# Side-chain swaps in a minibinder against acyl carrier protein

The target is acyl carrier protein from Mycobacteriaceae.

Target sequence: MPSSPSTVSTTLLSILRDDLNIDLTRVTPDARLVDDVGLDSVAFAVGMVAIEERLGVALSEEELLTCDTVGELEAAIAAKYRDE

Starting binder: PSEEEYDRIISELNSLERQIDRAIDAGDEREAERLLEKLRRFYYRLIREGAPKRVIKIAYYVIRLLEREYREKFLN

Computed backbone of the complex, before any changes:
């Protein structure tokens, strides 16, 4: 998959760094959201609200819980973002 | 709301989330259910008191995610 900067990717990384205080050097597309990045339910909730506010898209509970990695989450957000 | 109010609400959510996670991990269904009810009452209090929509949404998602963990551990 081509790696290019996008509004979705840039926004997701800024939320992780600025809203959730995640060290981005540990964030790769294959990094697991829970096991590698360390997101708990509150961090997920804060991030989802930030995504909705900044990108105008909301993932359902089911869509969120099927994402295991950062790359999967970015792809799910991107799919919703393009449909707007 | 003030930054202090936002931080206080997030801190309470974090505290409850940690307690619920520990109860679920320990297999203590009764304690997990009791803590989830406490979290739901907190959520309804936020609504009743007119908390900002942002924090109400955050609390809502926290409840949904933890309720799913509860169901997966204890019900199916």
């Amino acid at each position: 998959m081509p790696s290019s900067p996008s509004t979705v990717s840039t926004t997701l990384l800024s939320i992780l760094r600025d809203d959730l205080n995640i060290d981005l050097t540990r964030v790769t597309p294959d990094a697991r959201l829970v096991d590698d990045v360390g997101l708990d339910s509150v961090a997920f909730a804060v991030g989802m609200v930030a995504i909705e506010e900044r990108l105008g898209v909301a993932l359902s509970e089911e869509e969120l819980l099927t994402c295991d990695t950062v790359g999967e989450l970015e792809a799910a957000i991107a799919a919703k973002y393009r449909d707007e | 709301p003030s930054e202090e109010e936002y931080d206080r609400i997030i801190s309470e959510l974090n505290s409850l989330e940690r307690q619920i996670d520990r109860a679920i991990d320990a297999g203590d269904e009764r304690e997990a259910e009791r803590l989830l009810e406490k979290l739901r009452r907190f959520y309804y209090r936020l609504i009743r008191e007119g908390a900002p929509k942002r924090v109400i949404k955050i609390a809502y998602y926290v409840i949904r995610l933890l309720e799913r963990e509860y169901r997966e551990k204890f019900l199916n």

Every structure and binding outcome here is a computed prediction; nothing has been measured.

## Arg54→Lys/Arg68→Phe

The binder's Arg54 forms a salt bridge with target Glu53, and its Arg68 lies against target Leu65. With both swaps engineered in, the target is predicted to hold this candidate about as tightly as before. Lys54 keeps the bridge and also reaches target Val49, while Phe68 still meets the leucine, so each seems to do its predecessor's job. The starting binder remains the working design.

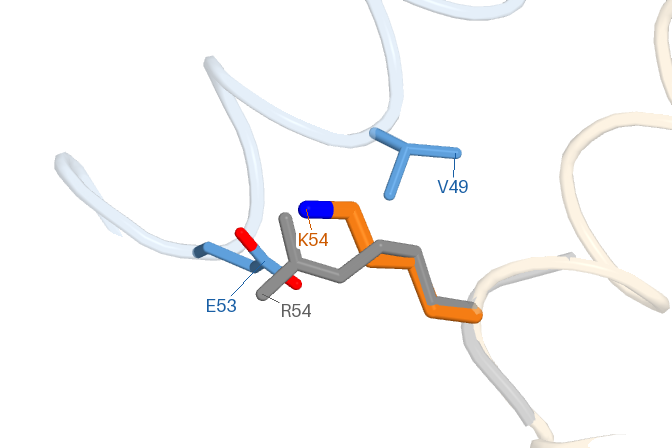
Arg54→Lys beside target Val49 and Glu53, with the old side chain gray, the new one orange and target residues blue. These views use one predicted model apiece and draw its polar contacts as dashes; the description keeps to bonds found in a majority of the models.

## Tyr61→Asn/Val62→Ser

Binder Tyr61 covers target Ala45, Met48 and Val49, and binder Val62 sits against target Val42. Carrying these swaps, the binder is expected to bind far less readily. No reliable placement emerges, so there are no new contacts to read. Small polar side chains are probably poor cover for this greasy surface, though I can't divide the blame. Both are dropped.

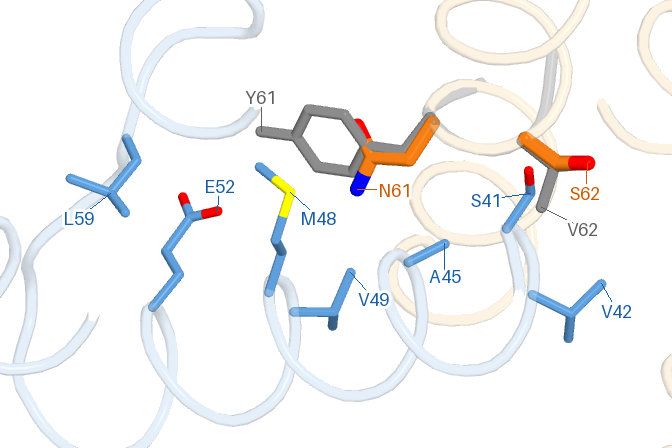
Tyr61→Asn/Val62→Ser overlaid on the earlier pose, near target Val42, Ala45, Met48 and Val49.

## Tyr6→Leu/Arg68→Ile

Tyr6, in the binder's first helix, only grazes target Val46; Arg68, in its third, rests on target Leu65. My reading of the prediction is that the pair weakens binding. Leu6 makes no consistent contact, Ile68 still meets the leucine, and a little packing appears elsewhere. These contacts don't explain the loss, and neither swap is kept.

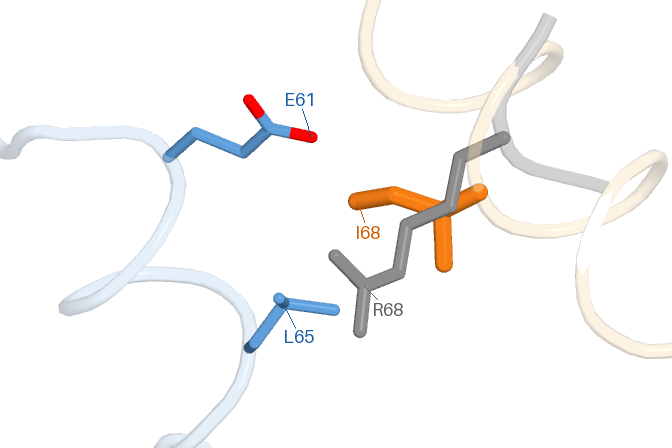
Arg68→Ile near target Glu61 and Leu65.

## Glu17→Asn/Glu29→Arg

Binder Glu17 lies along target Asp40, Ser41 and Val42, its negative charge close to the aspartate's. Binder Glu29 is off the interface. The model says these swaps leave the interface about as strong as it was. The shorter Asn17 touches only Val42, and Arg29 stays clear of the target. Relief from repulsion may be offset by lost contact. The working design stands.

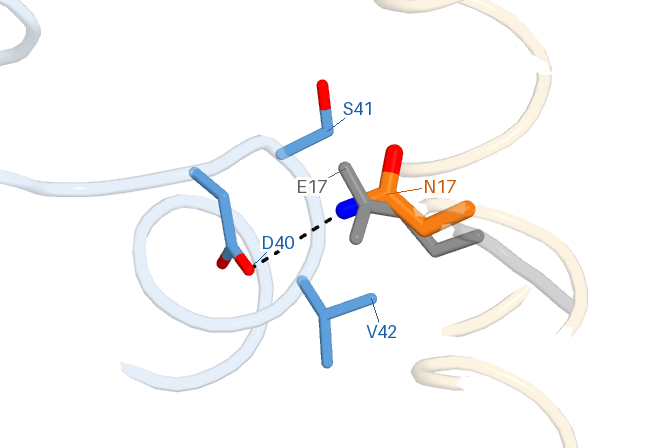
Glu17→Asn beside target Asp40, Ser41 and Val42.

## Asn14→Glu/Arg54→Lys

The binder's Asn14 touches target Val42, and its Arg54 pairs with target Glu53. In the presence of these swaps, predicted binding appears essentially unaffected. Glu14 keeps the valine contact but brings another negative charge near target Asp40, while Lys54 again meets target Val49 and Glu53. New hydrogen bonds, from binder Glu17 to the Val42 backbone and binder Tyr61 to target Glu52, may compensate for the repulsion. Neither swap goes forward.

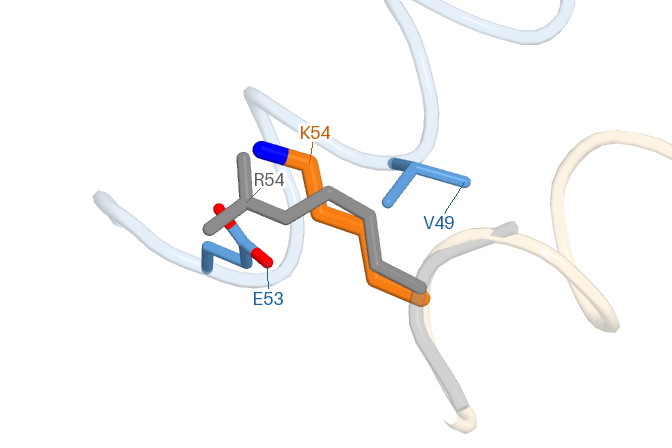
Arg54→Lys with target Val49 and Glu53.

## Val62→Ala/Leu66→Gln

On the binder's third helix, Val62 meets target Val42 and Leu66 meets target Ser41. Build in these swaps, and the target is predicted to find a looser partner. Gln66 still reaches the serine, but Ala62 only brushes target Val42 and Ala45. I suspect a methyl group is too small to fill the space, although the glutamine could contribute. The candidate is set aside.

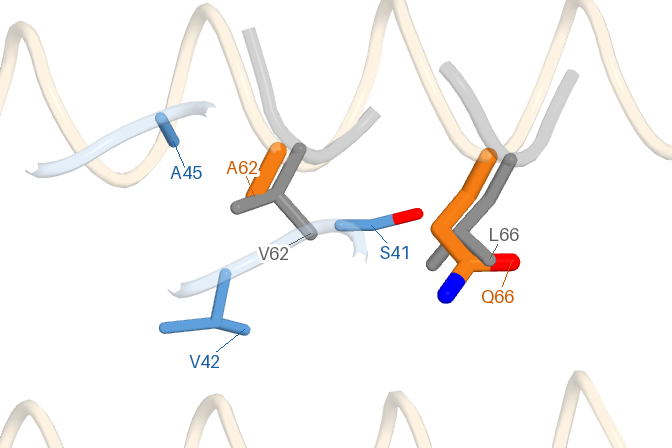
Val62→Ala/Leu66→Gln facing target Ser41, Val42 and Ala45.

## Glu17→Gln/Ala51→Lys

Binder Glu17 sits by the like-charged target Asp40, touching Ser41 and Val42 as well; Ala51 is in a binder loop, off the interface. So modified, the binder is predicted to bind more readily. Gln17 hydrogen-bonds to Asp40 and to the backbone of Ser41 and Val42, and binder Tyr61 gains a hydrogen bond to target Glu52. Glutamine sheds the charge while keeping the reach that asparagine lacked, a likely explanation. Lys51 makes no lasting contact, but its charge could help with this acidic target. This becomes the working design.

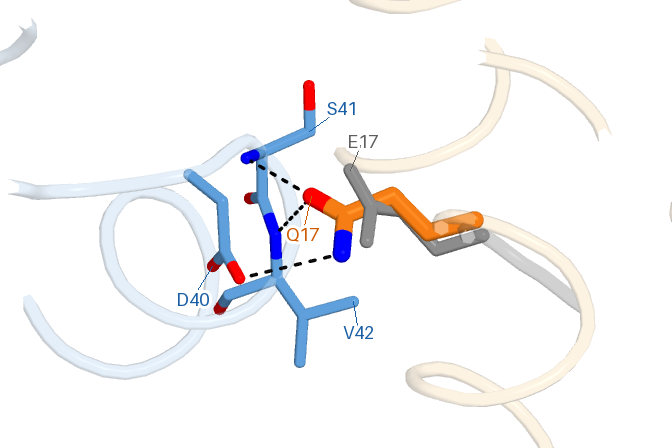
Glu17→Gln beside target Asp40, Ser41 and Val42.

## Tyr44→Glu/Arg54→Lys

Tyr44, in the binder's second helix, doesn't engage the target, while its Arg54 is salt-bridged to target Glu53. From the prediction, I expect this pair to strengthen binding. Glu44 stays off the interface, Lys54 touches Glu53 without the bridge, and binder Tyr61 picks up contact with target Met48. That hardly accounts for the gain, especially as earlier candidates with Lys54 showed none. Both swaps join the working design.

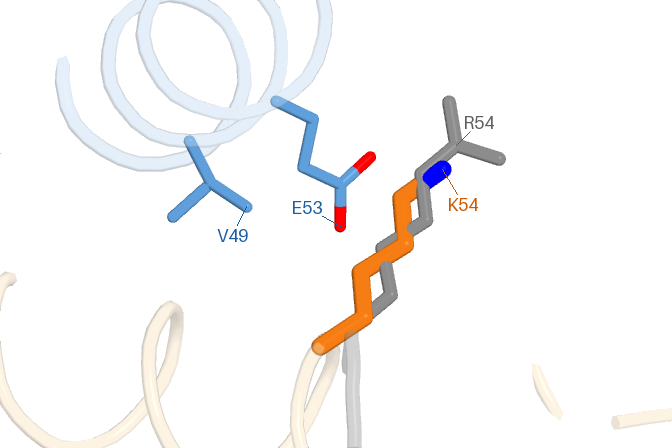
Arg54→Lys near target Val49 and Glu53.

## Tyr61→Phe/Leu66→Phe

Binder Tyr61 now spans target Ala45, Met48, Val49 and Leu64 and hydrogen-bonds to Glu52; binder Leu66 touches target Ser41. According to the model, the swaps weaken the interface. Phe66 keeps the serine, but Phe61, lacking a hydroxyl, leaves Val49 and Glu52 for target Ser60 and Glu61. Hydrogen bonds from binder Tyr60 to target Glu61 and binder Arg68 to the target Leu65 backbone also go. The ring may need a polar anchor, though Phe66 clouds the comparison. Neither is retained.

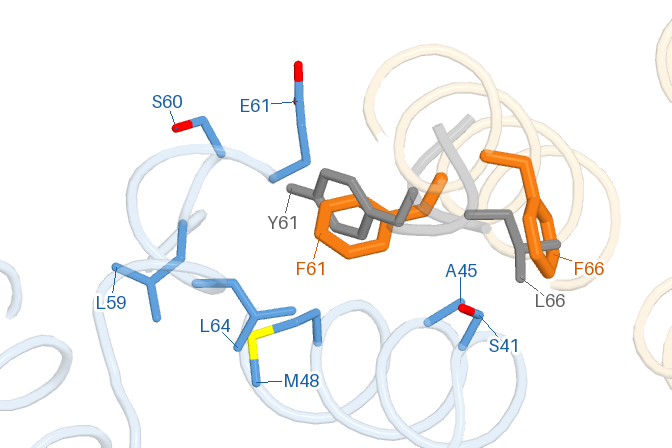
Tyr61→Phe/Leu66→Phe among target Ser41, Ala45, Met48, Glu61 and Leu64.

## Ile58→Val/Arg68→Glu

Binder Ile58 nestles among target Ala45, Val46 and Val49, and binder Arg68 touches target Leu65 and hydrogen-bonds to its backbone. With these swaps present, computed binding looks much the same. Val58 keeps both valines, suggesting that a slightly smaller branched side chain suffices. Glu68 loses the hydrogen bond but still touches the leucine, and binder Lys54 recovers its bridge to target Glu53. The working design is unchanged.

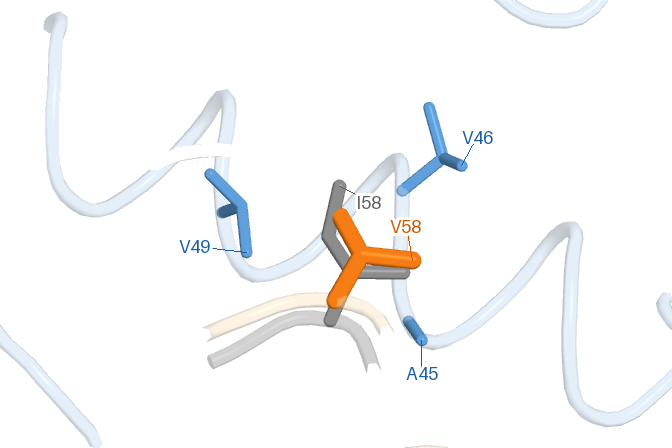
Ile58→Val against target Ala45, Val46 and Val49.

## Gln17→Arg/Tyr61→His

Binder Gln17 hydrogen-bonds to target Asp40 and the neighboring backbone, while binder Tyr61 covers the patch around target Met48 and bonds to Glu52. Given these swaps, the target should find a tighter partner, by prediction. Arg17 trades the backbone bonds for a salt bridge with Asp40 and still touches Val42. His61 covers less, keeping Ala45 and Met48, but hydrogen-bonds to target Glu61. Binder Lys54 also bridges to target Glu53. Both new residues plausibly suit the acids bordering the hydrophobic patch, and both enter the working design.

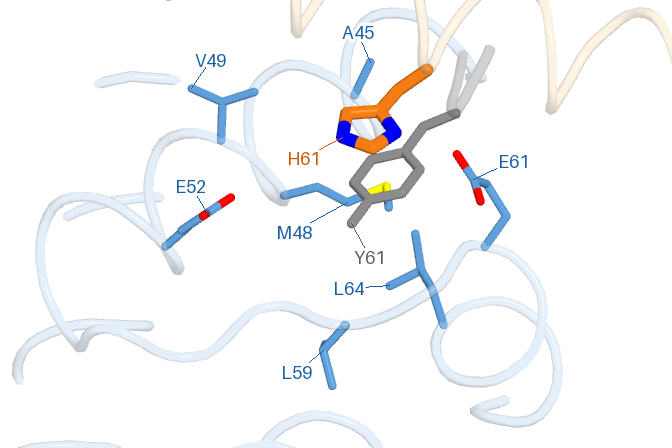
Tyr61→His among target Ala45, Met48, Glu52 and Glu61.

## Ala26→Ser/His61→Tyr

Binder Ala26 lies away from the target; binder His61 touches target Ala45 and Met48 and bonds to target Glu61. Thus altered, the binder is expected to bind less readily. Ser26 stays out of contact, and Tyr61 regains its broad footprint and its bond to target Glu52. Unless the serine acts indirectly, histidine suits this spot better when Arg17 is present, despite touching less. His61 and Ala26 stay.

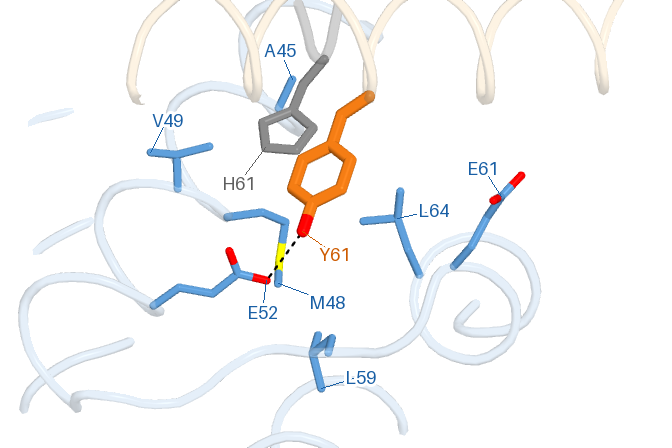
His61→Tyr among target Met48, Val49, Glu52 and Glu61.

## Leu13→Met/Ile58→Leu

The binder's Leu13 just skims target Val42, and its Ile58 rests against target Val46 and Val49. Going by the prediction, I expect this pair to weaken binding severely. The candidate finds no dependable binding position. Isoleucine and valine both branch at the first side-chain carbon, whereas leucine branches farther out and may fit poorly; Met13 could also disturb the binder's own packing. Both are discarded.

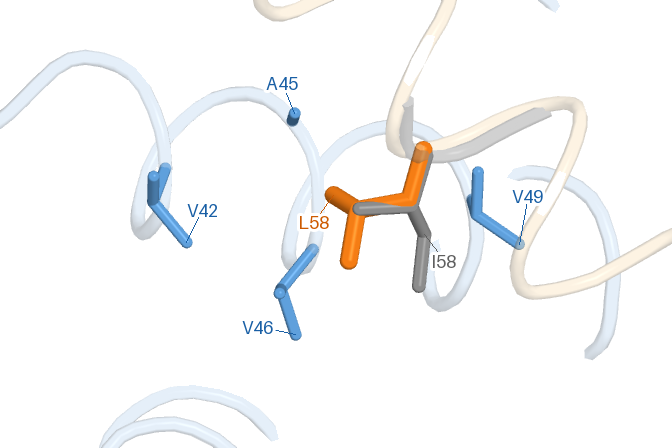
Ile58→Leu superimposed on the earlier pose, near target Ala45, Val46 and Val49.

## Tyr60→Phe/Arg64→Lys

Both binder residues face target Glu61, Tyr60 lightly and Arg64 through a salt bridge. The model has these swaps leaving the interface roughly as strong. Phe60 drifts out of contact, and Lys64 touches the glutamate without bridging to it. That bridge seems dispensable, at least with a positive charge still nearby. The working design stays as it is.

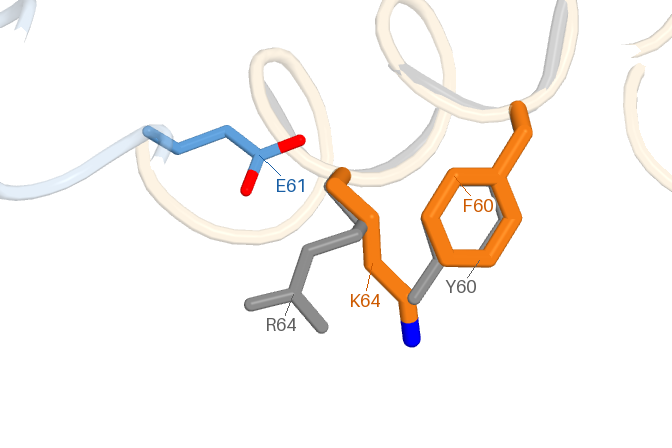
Arg64→Lys/Tyr60→Phe beside target Glu61.

## Lys57→Glu/Ile58→Gln

Binder Lys57 is salt-bridged to target Glu52, and its neighbor Ile58 meets target Val46 and Val49. Under these swaps, predicted binding appears greatly diminished. The model cannot place the binder with any certainty. In the earlier arrangement, one acid would face another and a polar amide would press on the valines; either could be costly. Neither swap is taken up.

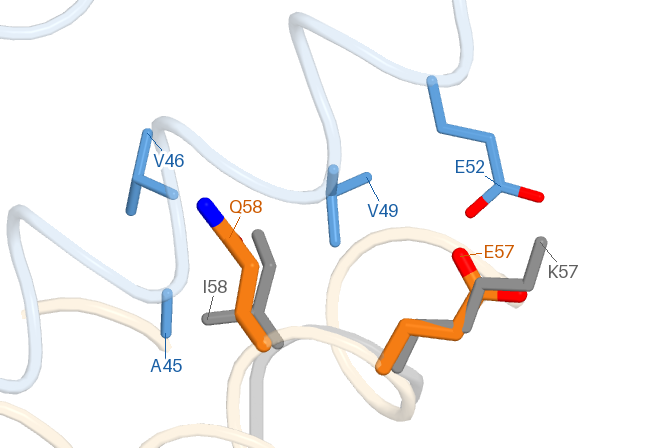
Lys57→Glu/Ile58→Gln laid over the earlier pose, near target Val46, Val49 and Glu52.

## Lys57→Ala/Leu65→Lys

The binder's Lys57 pairs with target Glu52, while its Leu65 lies among the target's Ser41, Glu61 and Leu65. Engineered this way, the binder is predicted to make a far looser partner. No trustworthy complex emerges. Alanine cannot form the salt bridge, and lysine probably brings charge into a site suited to a hydrophobe, but the two effects can't be separated. The candidate is dropped.

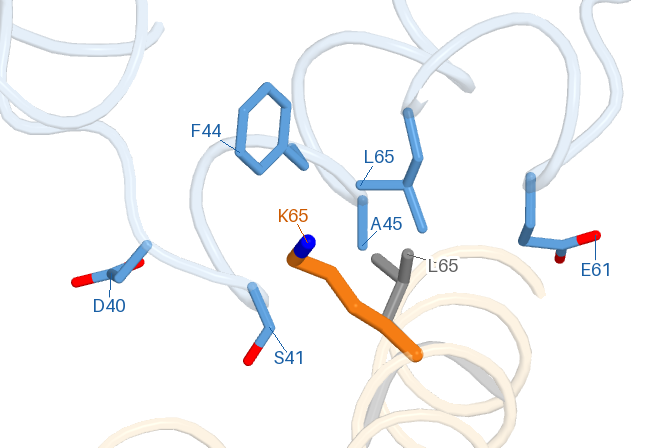
Leu65→Lys overlaid on the earlier pose, near target Ser41, Phe44, Glu61 and Leu65.

## Leu13→Ile/His61→Phe

Binder Leu13 brushes target Val42; binder His61 sits on target Ala45 and Met48 and hydrogen-bonds to target Glu61. With this pair, the binder is computed to bind much less readily. Ile13 skims the valine as before. Phe61 keeps those neighbors and adds target Leu64, but cannot make the hydrogen bond. This again suggests the ring needs a polar group, though an effect of Ile13 on the fold remains possible. Both are left behind.

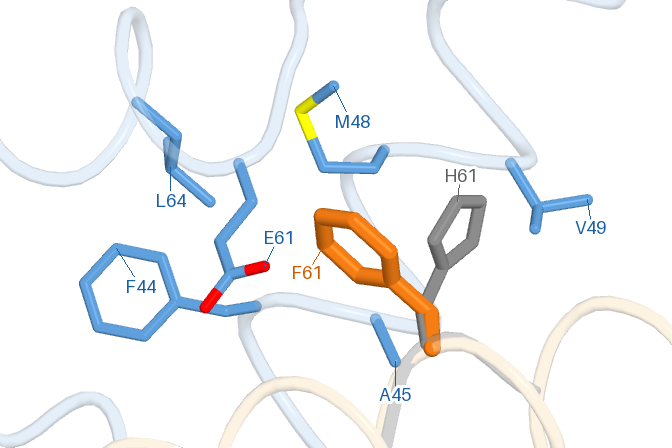
His61→Phe among target Ala45, Met48, Glu61 and Leu64.

## Arg17→Gln/Ile58→Ala

Binder Arg17 bridges to target Asp40 and touches Val42, and binder Ile58 leans on target Val46 and Val49. I take the prediction to mean these swaps weaken binding sharply. Gln17 offers Asp40 a hydrogen bond instead, Ala58 scarcely reaches target Ala45 and Val49, and binder Lys54 loses its bridge to target Glu53. Since glutamine served well earlier, I mainly suspect the gap left by alanine. Neither is kept.

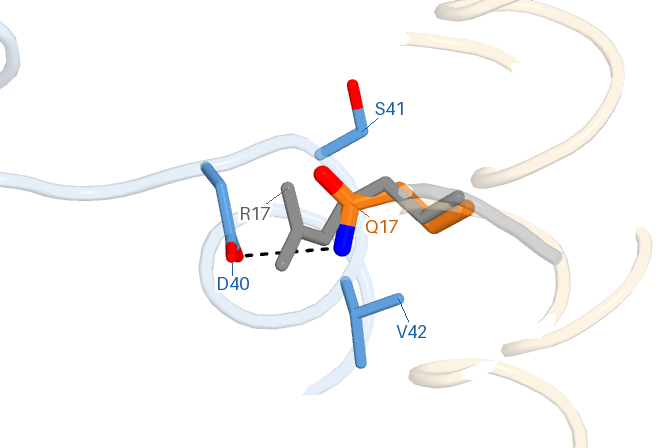
Arg17→Gln beside target Asp40, Ser41 and Val42.

## The resulting design

The best design is the one reached with Gln17→Arg/Tyr61→His. Relative to the start it carries Glu17→Arg/Tyr44→Glu/Ala51→Lys/Arg54→Lys/Tyr61→His, and it is predicted to bind far better, with a confidently modelled interface.

Final binder: PSEEEYDRIISELNSLRRQIDRAIDAGDEREAERLLEKLRRFYERLIREGKPKKVIKIAYHVIRLLEREYREKFLN

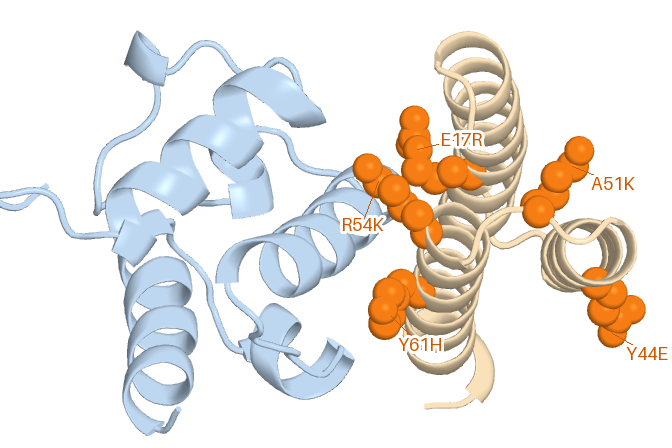
The whole final complex, with the target pale blue, the binder pale orange and side chains that differ from the start as orange spheres.

## What this target wants

The predictions favor a hydrophobic center flanked by partners for the target's acids, though swaps always came in pairs, so individual preferences are inferred. The binder's third helix supplies the center: isoleucine or valine at 58 against target Val46 and Val49, valine at 62 against target Val42, and leucines at 65 and 66 by target Ser41. At binder position 61, over target Ala45 and Met48, a ring that can hydrogen-bond is favored, histidine ahead of tyrosine.

Around that center, the predictions favor a long side chain at binder position 17, arginine or glutamine, facing target Asp40, with lysine at 57 for target Glu52 and lysine or arginine at 54 for target Glu53. Binder position 64 accepts either basic residue beside target Glu61, and position 68 tolerates quite varied chemistry.

The modelled results argue against alanine, leucine or glutamine at binder position 58, alanine or serine at 62, phenylalanine or asparagine at 61, and lysine at 65. Every candidate that replaced the binder's Lys57 or Leu13 also fared much worse in prediction, so both are best left alone.